# Designing a minibinder for a gp53-like tail fiber domain

The target is a putative tail fiber protein gp53-like C-terminal domain-containing protein from Enterobacteriaceae.

Target sequence: MSFFELSGIGTDNLIAKFPNGLIIQVFRRSFVNSATVAVPVITPTTYPTPFPSGLWGVFATKSTYAQVSMSCESATSTGFNIVTVLNTGAGGAATASSAYFIALGY

Starting binder: MSLKELKKEFKEGAEMALEEEGKKDLEAALKVFRKMKEEGDEQSPEAAKEVREIIIEVLEEVISS

Backbone model:
Amino acid sequence: MSFFELSGIGTDNLIAKFPNGLIIQVFRRSFVNSATVAVPVITPTTYPTPFPSGLWGVFATKSTYAQVSMSCESATSTGFNIVTVLNTGAGGAATASSAYFIALGY
Amino acid sequence: MSLKELKKEFKEGAEMALEEEGKKDLEAALKVFRKMKEEGDEQSPEAAKEVREIIIEVLEEVISS
């Protein structure tokens, strides 16, 4: 069996397992912003698959126009919390948004 | 882990994947990261942009070798 494995192309859950043990996951997740500027919303989420040996880091890449500050907090080998803060009230708070995430680990 | 160490680990893994005849899959992965870069990258946190750029750079280098 090949040690290189790539699954989920064209989906919201890409998993790339490299022969040296590195795992890179790219995924899109939805979350809800509060209608109140400066009030954080916490959305728990999971990676497409748990990291068997541990997480290096998870990073948000914004894919929405909304004025939202975003962080990835409380990350473990199975998931993390998306924490978002609406920065302005322009266009009425985006009550549903999404972003891409990159998670790396073993 | 540092970004320098990540680049080294990822390059090694990508080179091993290429040796396993994984070029087509590496090209597919590269397209995903390029699309992420194009879809609003300037608003992303700096660390996220740096990680993504390292991934793109290494994939381009390995695939073109």

Every structure and binding outcome here comes from prediction, not measurement.

## Trial 1: M1V

Q: What happens when the binder's first residue becomes valine?

A: Predicted affinity is far lower. M1 lies against target W56; valine keeps that contact and adds a backbone hydrogen bond, so the contacts do not readily explain the loss. The starting design stays.

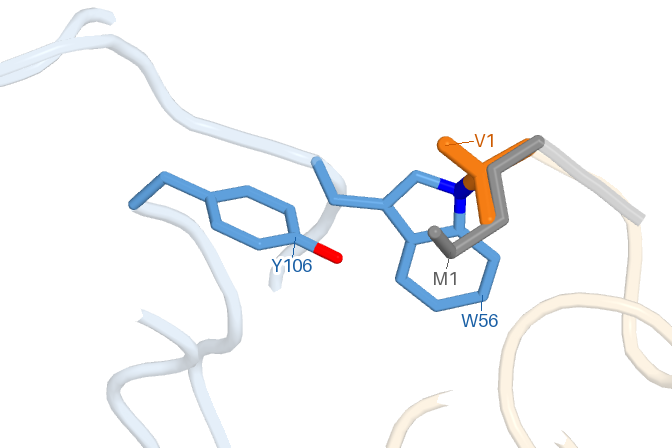
M1V near target W56 and Y106, with the old side chain gray, the new one orange and target residues blue. Only one of the repeated predictions is pictured each time, with dashes for its possible hydrogen bonds; some don't hold up in repeat predictions, and the text doesn't count them.

## Trial 2: E9Q/F10I/A14L

Q: How does helix 1 take these substitutions?

A: Computed binding goes down sharply, and the variant cannot be placed reliably. Binder F10 had nestled among target F18, L22 and I24. Isoleucine may fill that hydrophobic patch less well, though the other substitutions could also be responsible.

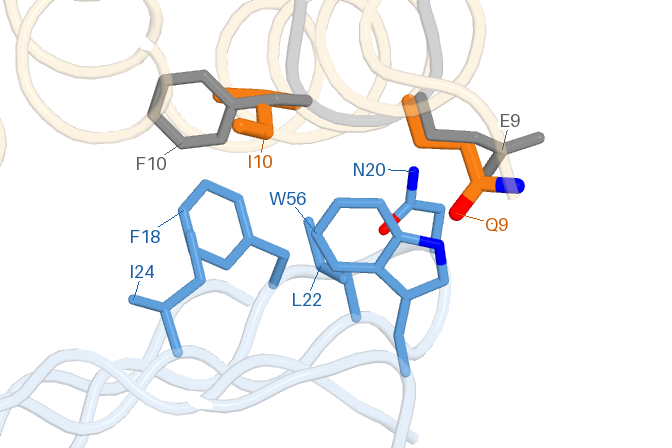
F10I and E9Q with target F18, N20, L22 and I24.

## Trial 3: E20Q

Q: Does swapping an acid for its amide in helix 1 matter?

A: It is predicted to improve binding. Binder E20 touches target F3 and P19 and hydrogen-bonds to the F4 backbone. Glutamine keeps all this and also bonds to the target's S2 backbone, plausibly because an amide can donate hydrogen bonds as well as accept them. E20Q is carried forward.

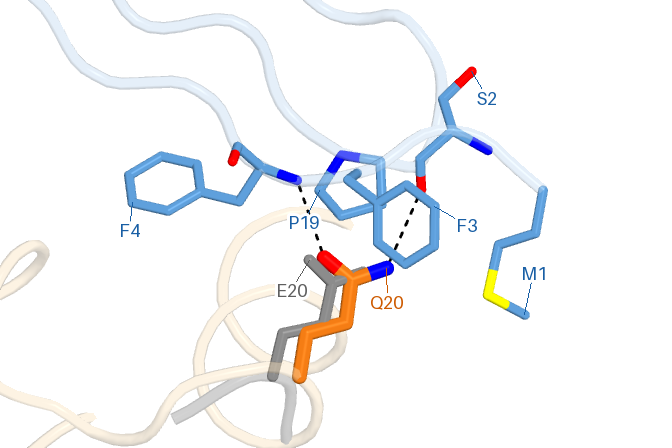
E20Q with target S2, F3, F4 and P19.

## Trial 4: L6F/D41A/E42D/Q43D

Q: What comes of a ring in helix 1 and a revised loop between helices 2 and 3?

A: A predicted gain. Binder F6 keeps leucine's contacts with target W56 and L104 and reaches I24. A41 rests against target K62, with a hydrogen bond between their backbones. D43 gives up glutamine's contacts with target S63 and A66 for a salt bridge to K62, while D42 makes no lasting contact. Fuller packing and charge pairing may both help, and the whole set joins the best design so far.

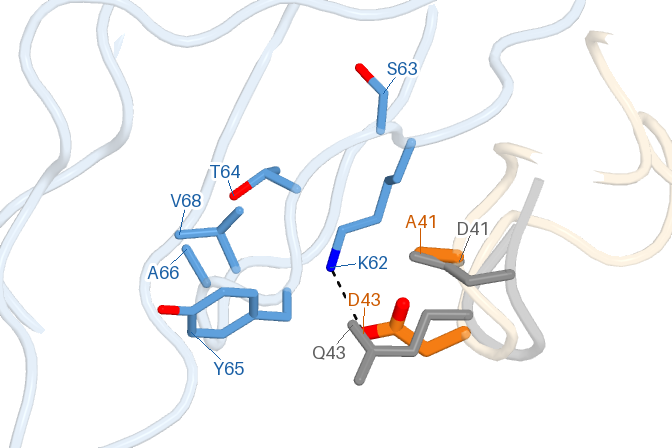
Q43D and D41A with target K62, S63 and A66.

## Trial 5: E21W/V32W/M36F

Q: What do more aromatics in and just before helix 2 do?

A: They are predicted to impair binding severely. Binder W21 adds target F3, W32 spreads from target L14 to I9 and V26, and F36 trades target I102 for T61. Yet binder Q20 loses its hydrogen bonds to the target backbone, suggesting that the bulk disturbs the fit. The set is dropped.

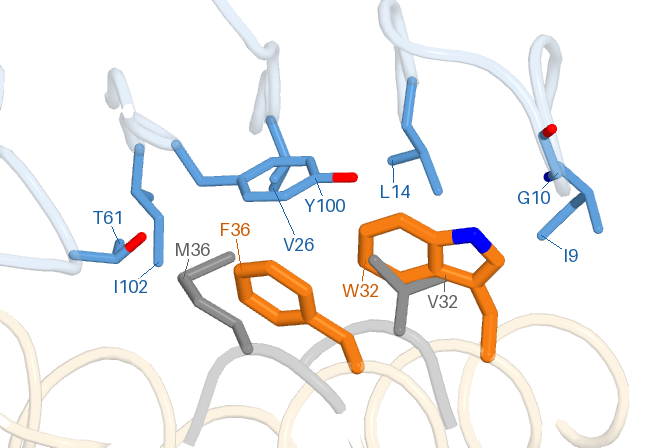
M36F and V32W with target I9, L14, V26, T61 and Y100.

## Trial 6: E9V

Q: Does binder position 9 need its glutamate?

A: Predicted affinity is about the same with valine. A hydrogen bond to target Y106 gives way to contact with L22, perhaps an even trade. The binder's backbone bond to target N20 survives. The best design so far keeps E9.

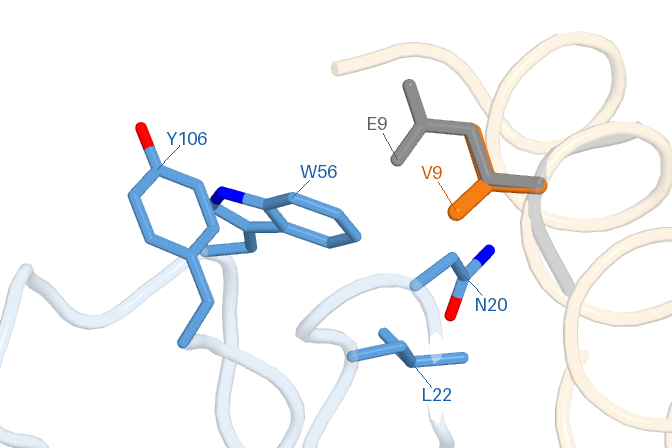
E9V with target N20, L22 and Y106.

## Trial 7: E9V/V32F/G40S

Q: What if that valine comes with a ring in helix 2 and a serine in the following loop?

A: Computed binding hardly moves. Binder F32 extends beyond target L14 to V26 and Y100, while S40, like glycine, only grazes the target. Binder F33 loses target I102 and binder E39 loses its bond to target Y100, which may offset the new packing. Nothing is carried forward.

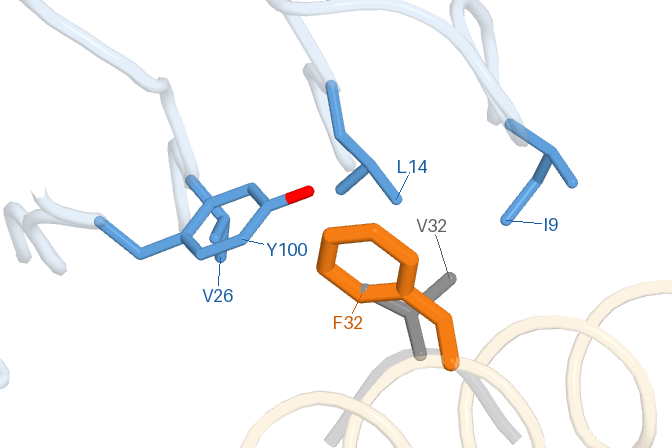
V32F with target L14, V26 and Y100.

## Trial 8: G13A/A17L/G40E/R52E

Q: How does the binder fare with larger residues at small positions, plus a charge reversal?

A: It suffers a large predicted loss. Binder A13, E40 and E52 make firmer contact with target F18, T61 and I102, respectively, and L17 stays on target F4. However, binder M16 loses target N20, and Q20 loses target S2 and F3. The added volume may crowd helix 1.

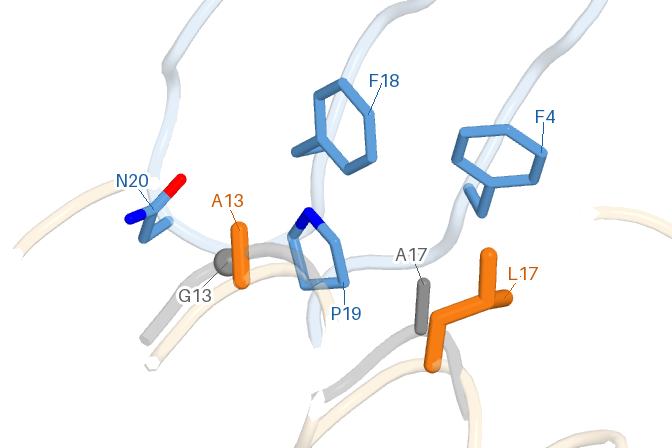
A17L and G13A with target F4, F18, P19 and N20.

## Trial 9: M1L/E9Y/A48Q/I55W

Q: What follows from altering the binder's first residue and both outer helices?

A: Predicted affinity is much lower. Binder W55 reaches beyond target I102 to I24, V26 and L104, but L1 and Y9 both lose target Y106, and Q48 loses target A60. Binder A41's backbone bond to target K62 also disappears. The tryptophan may wedge the surfaces apart, though its effect is not isolated.

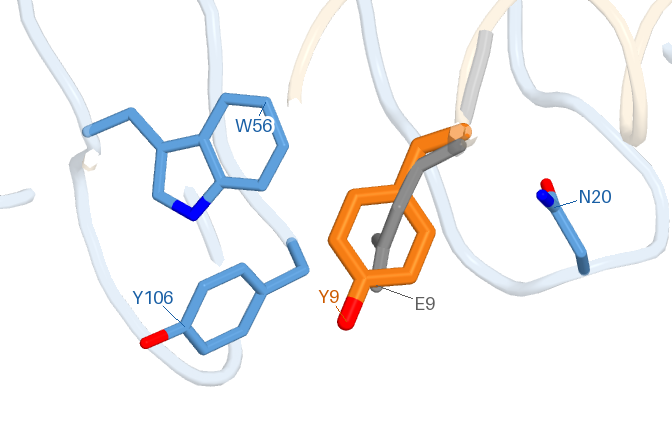
E9Y with target N20, W56 and Y106.

## Trial 10: E9V/M36I/G40S

Q: What if E9V and G40S are paired with isoleucine in helix 2?

A: Computed binding goes up. Binder V9 now meets target W56 as well as L22. I36 keeps target Y100 and exchanges V26 and I102 for T61, while S40 remains peripheral. E9V and G40S appeared in neutral trials, which points toward the compact, branched isoleucine, but M36I is never tried alone. All three enter the best design so far.

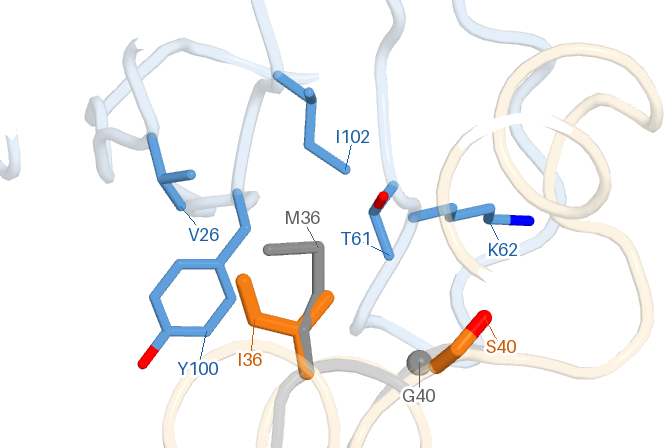
M36I and G40S with target V26, T61, K62, Y100 and I102.

## Trial 11: A17K/L26M/F33L

Q: How do these substitutions at hydrophobic contacts in helices 1 and 2 fare?

A: The predicted loss is large, with no trustworthy binding mode. Binder A17 and L26 had both met target F4, and F33 had covered target V26 and I102. A charge beside F4 or the missing ring could be costly, but the cause is uncertain.

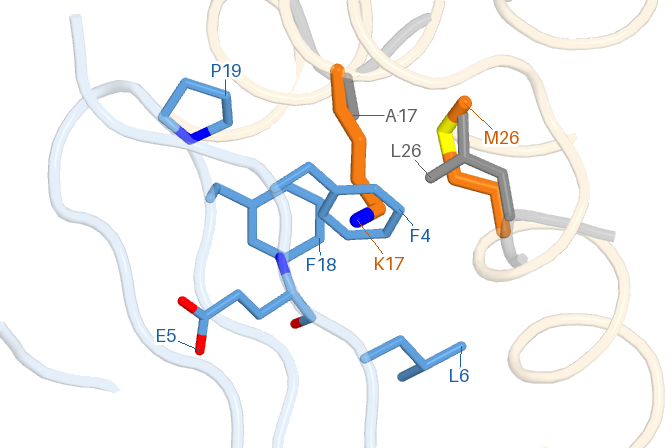
A17K and L26M, laid onto the earlier design's pose, with target F4 and F18.

## Trial 12: A28K/V32F/I36M

Q: What happens when methionine returns to helix 2 alongside lysine and phenylalanine?

A: Computed binding goes down. Binder K28 keeps alanine's contact with target I9, F32 adds target V26, and M36 trades target T61 for I102. As in trial 7, binder F33 loses target I102. The result fits a preference for I36 without establishing it.

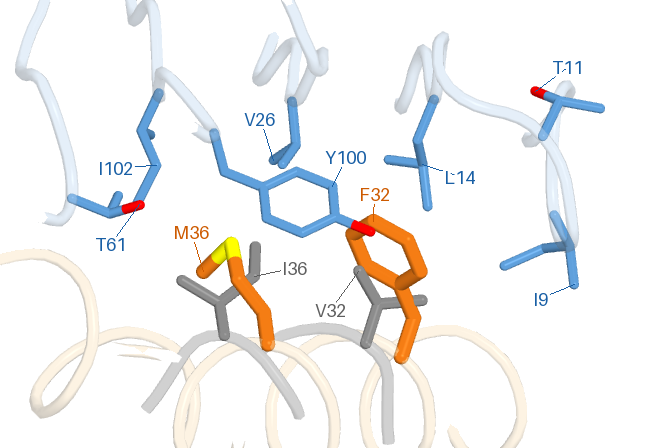
V32F and I36M with target L14, V26, T61, Y100 and I102.

## Trial 13: G22Y

Q: What does a tyrosine at the start of helix 2 bring?

A: Essentially no change in predicted affinity. The ring settles against target F4, which glycine scarcely reached. Binder A17, D25 and L26 already contact F4, so more coverage may add little. Glycine stays.

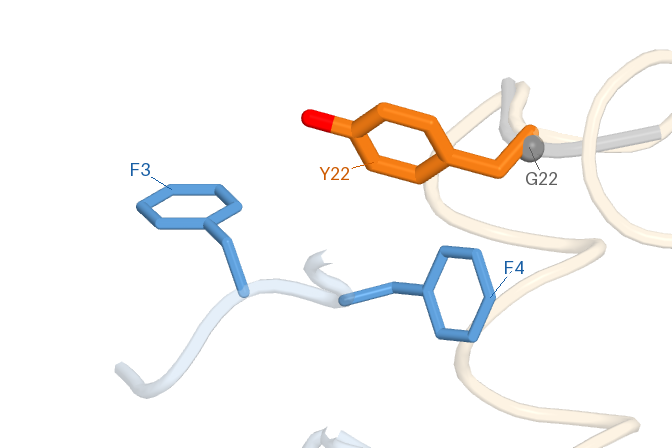
G22Y with target F3 and F4.

## Trial 14: M16E/D25T/F33R/S44T

Q: What is the effect of two new charges and two threonines?

A: They are predicted to impair binding greatly. Binder E16 loses target N20, T25 slips away from target F4 and L6, and T44 shifts its hydrogen bond from the target's K62 backbone to that of T61. R33 makes no stable contact, probably because arginine is a poor partner for hydrophobic target V26 and I102.

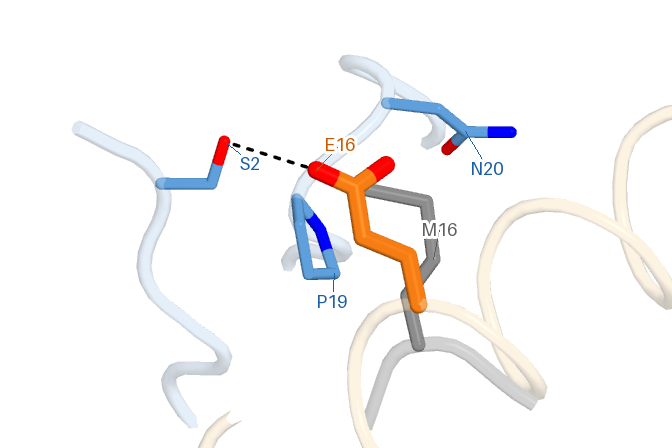
M16E with target S2, P19 and N20.

## Trial 15: F6Y/G13I/A47K/I55M

Q: How do helices 1 and 3 respond to this set?

A: Predicted affinity is far lower, and the binder's placement is uncertain. Binder F6 had faced target L22, I24 and L104, an unpromising setting for a hydroxyl. Isoleucine could also crowd binder position 13, and K47 brings charge to a position facing target F59. These possibilities cannot be separated.

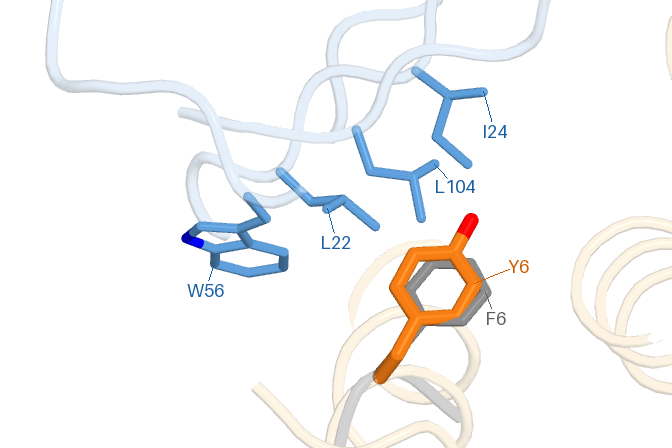
F6Y, laid onto the earlier design's pose, with target L22, I24 and L104.

## Trial 16: M1L/L26K/K35Q

Q: What about leucine at the binder's tip, with a lysine added and another removed in helix 2?

A: Computed binding drops steeply, leaving no dependable model of the complex. Binder K35 had only brushed target Y100, so the likelier causes are replacing M1 beside target W56 or L26 beside target F4.

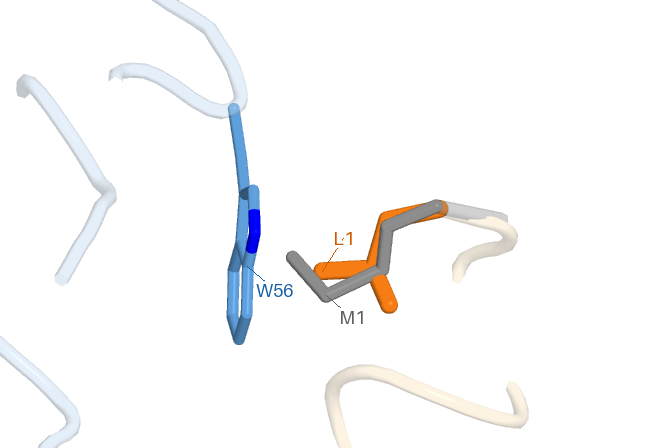
M1L with target W56.

## Trial 17: M1F/K35A/A41Y/A47T

Q: What do rings at the tip and in the loop do, together with changes in helices 2 and 3?

A: The set brings a heavy predicted loss. Binder F1 reaches past target W56 to F59 and L104, T47 stays on target F59, and A35 makes no steady contact. Y41 loses alanine's hold on target K62, and helix 2 loses contacts with target L6, I9 and I102, suggesting that the binder has shifted.

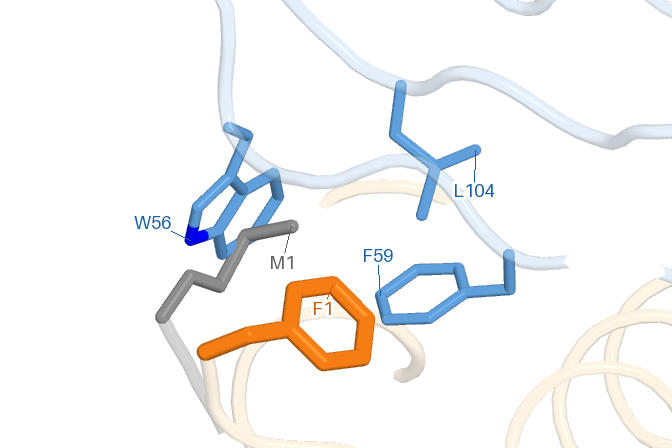
M1F, with the old binder laid onto the new pose, beside target W56, F59 and L104.

## Trial 18: F10V/D25M/A48V

Q: What results from one substitution in each helix?

A: Predicted affinity is again much lower. Binder M25 keeps aspartate's partners and V48 adds target T61, but V10 retains only target L22, losing F18 and I24. Binder Q20 also loses its bond to the target's F4 backbone. As in trial 2, shrinking F10 may leave its patch underfilled.

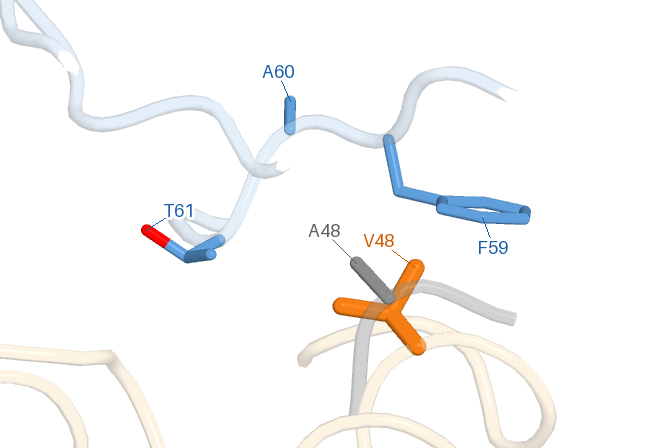
A48V with target F59, A60 and T61.

## The best design

The best design overall comes from trial 10 and carries L6F/E9V/E20Q/M36I/G40S/D41A/E42D/Q43D. Its predicted affinity is far higher than the starting design's, and its interface is modelled with confidence.

Final binder: MSLKEFKKVFKEGAEMALEQEGKKDLEAALKVFRKIKEESADDSPEAAKEVREIIIEVLEEVISS

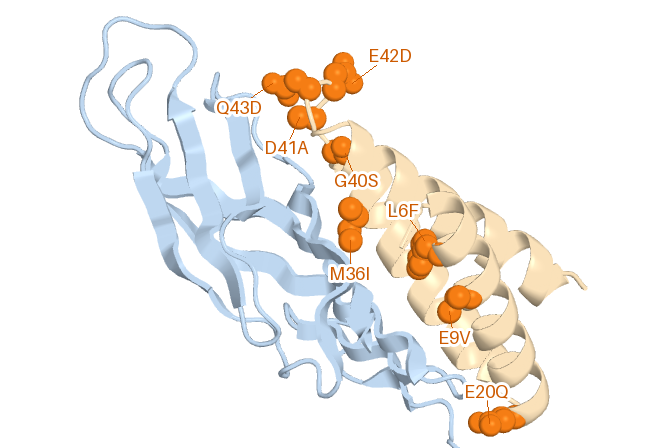
The final complex, with the target pale blue, the binder pale orange and side chains that differ from the start as orange spheres.

## What this target wants

The predictions favor hydrophobic side chains across the target's strands: binder F6 and F10 over target F18, L22, I24 and L104, F33 over target V26 and I102, and I36 against target T61 and Y100. They also favor keeping M1 beside target W56, L26 beside target F4, and small residues at binder positions 13, 17, 47 and 48. Much of this evidence comes from combined substitutions.

At the target's loops, the predictions favor specific polar pairings. Binder Q20, the only isolated gain, bonds to the backbone of target S2 and F4. Binder A41, D43 and S44 hold target K62 through hydrogen bonds and a salt bridge.

The models argue against shrinking binder F10 or F33, placing charges against hydrophobic patches, and adding bulk that gains local contact while the hydrogen bonds at the target's loops are lost.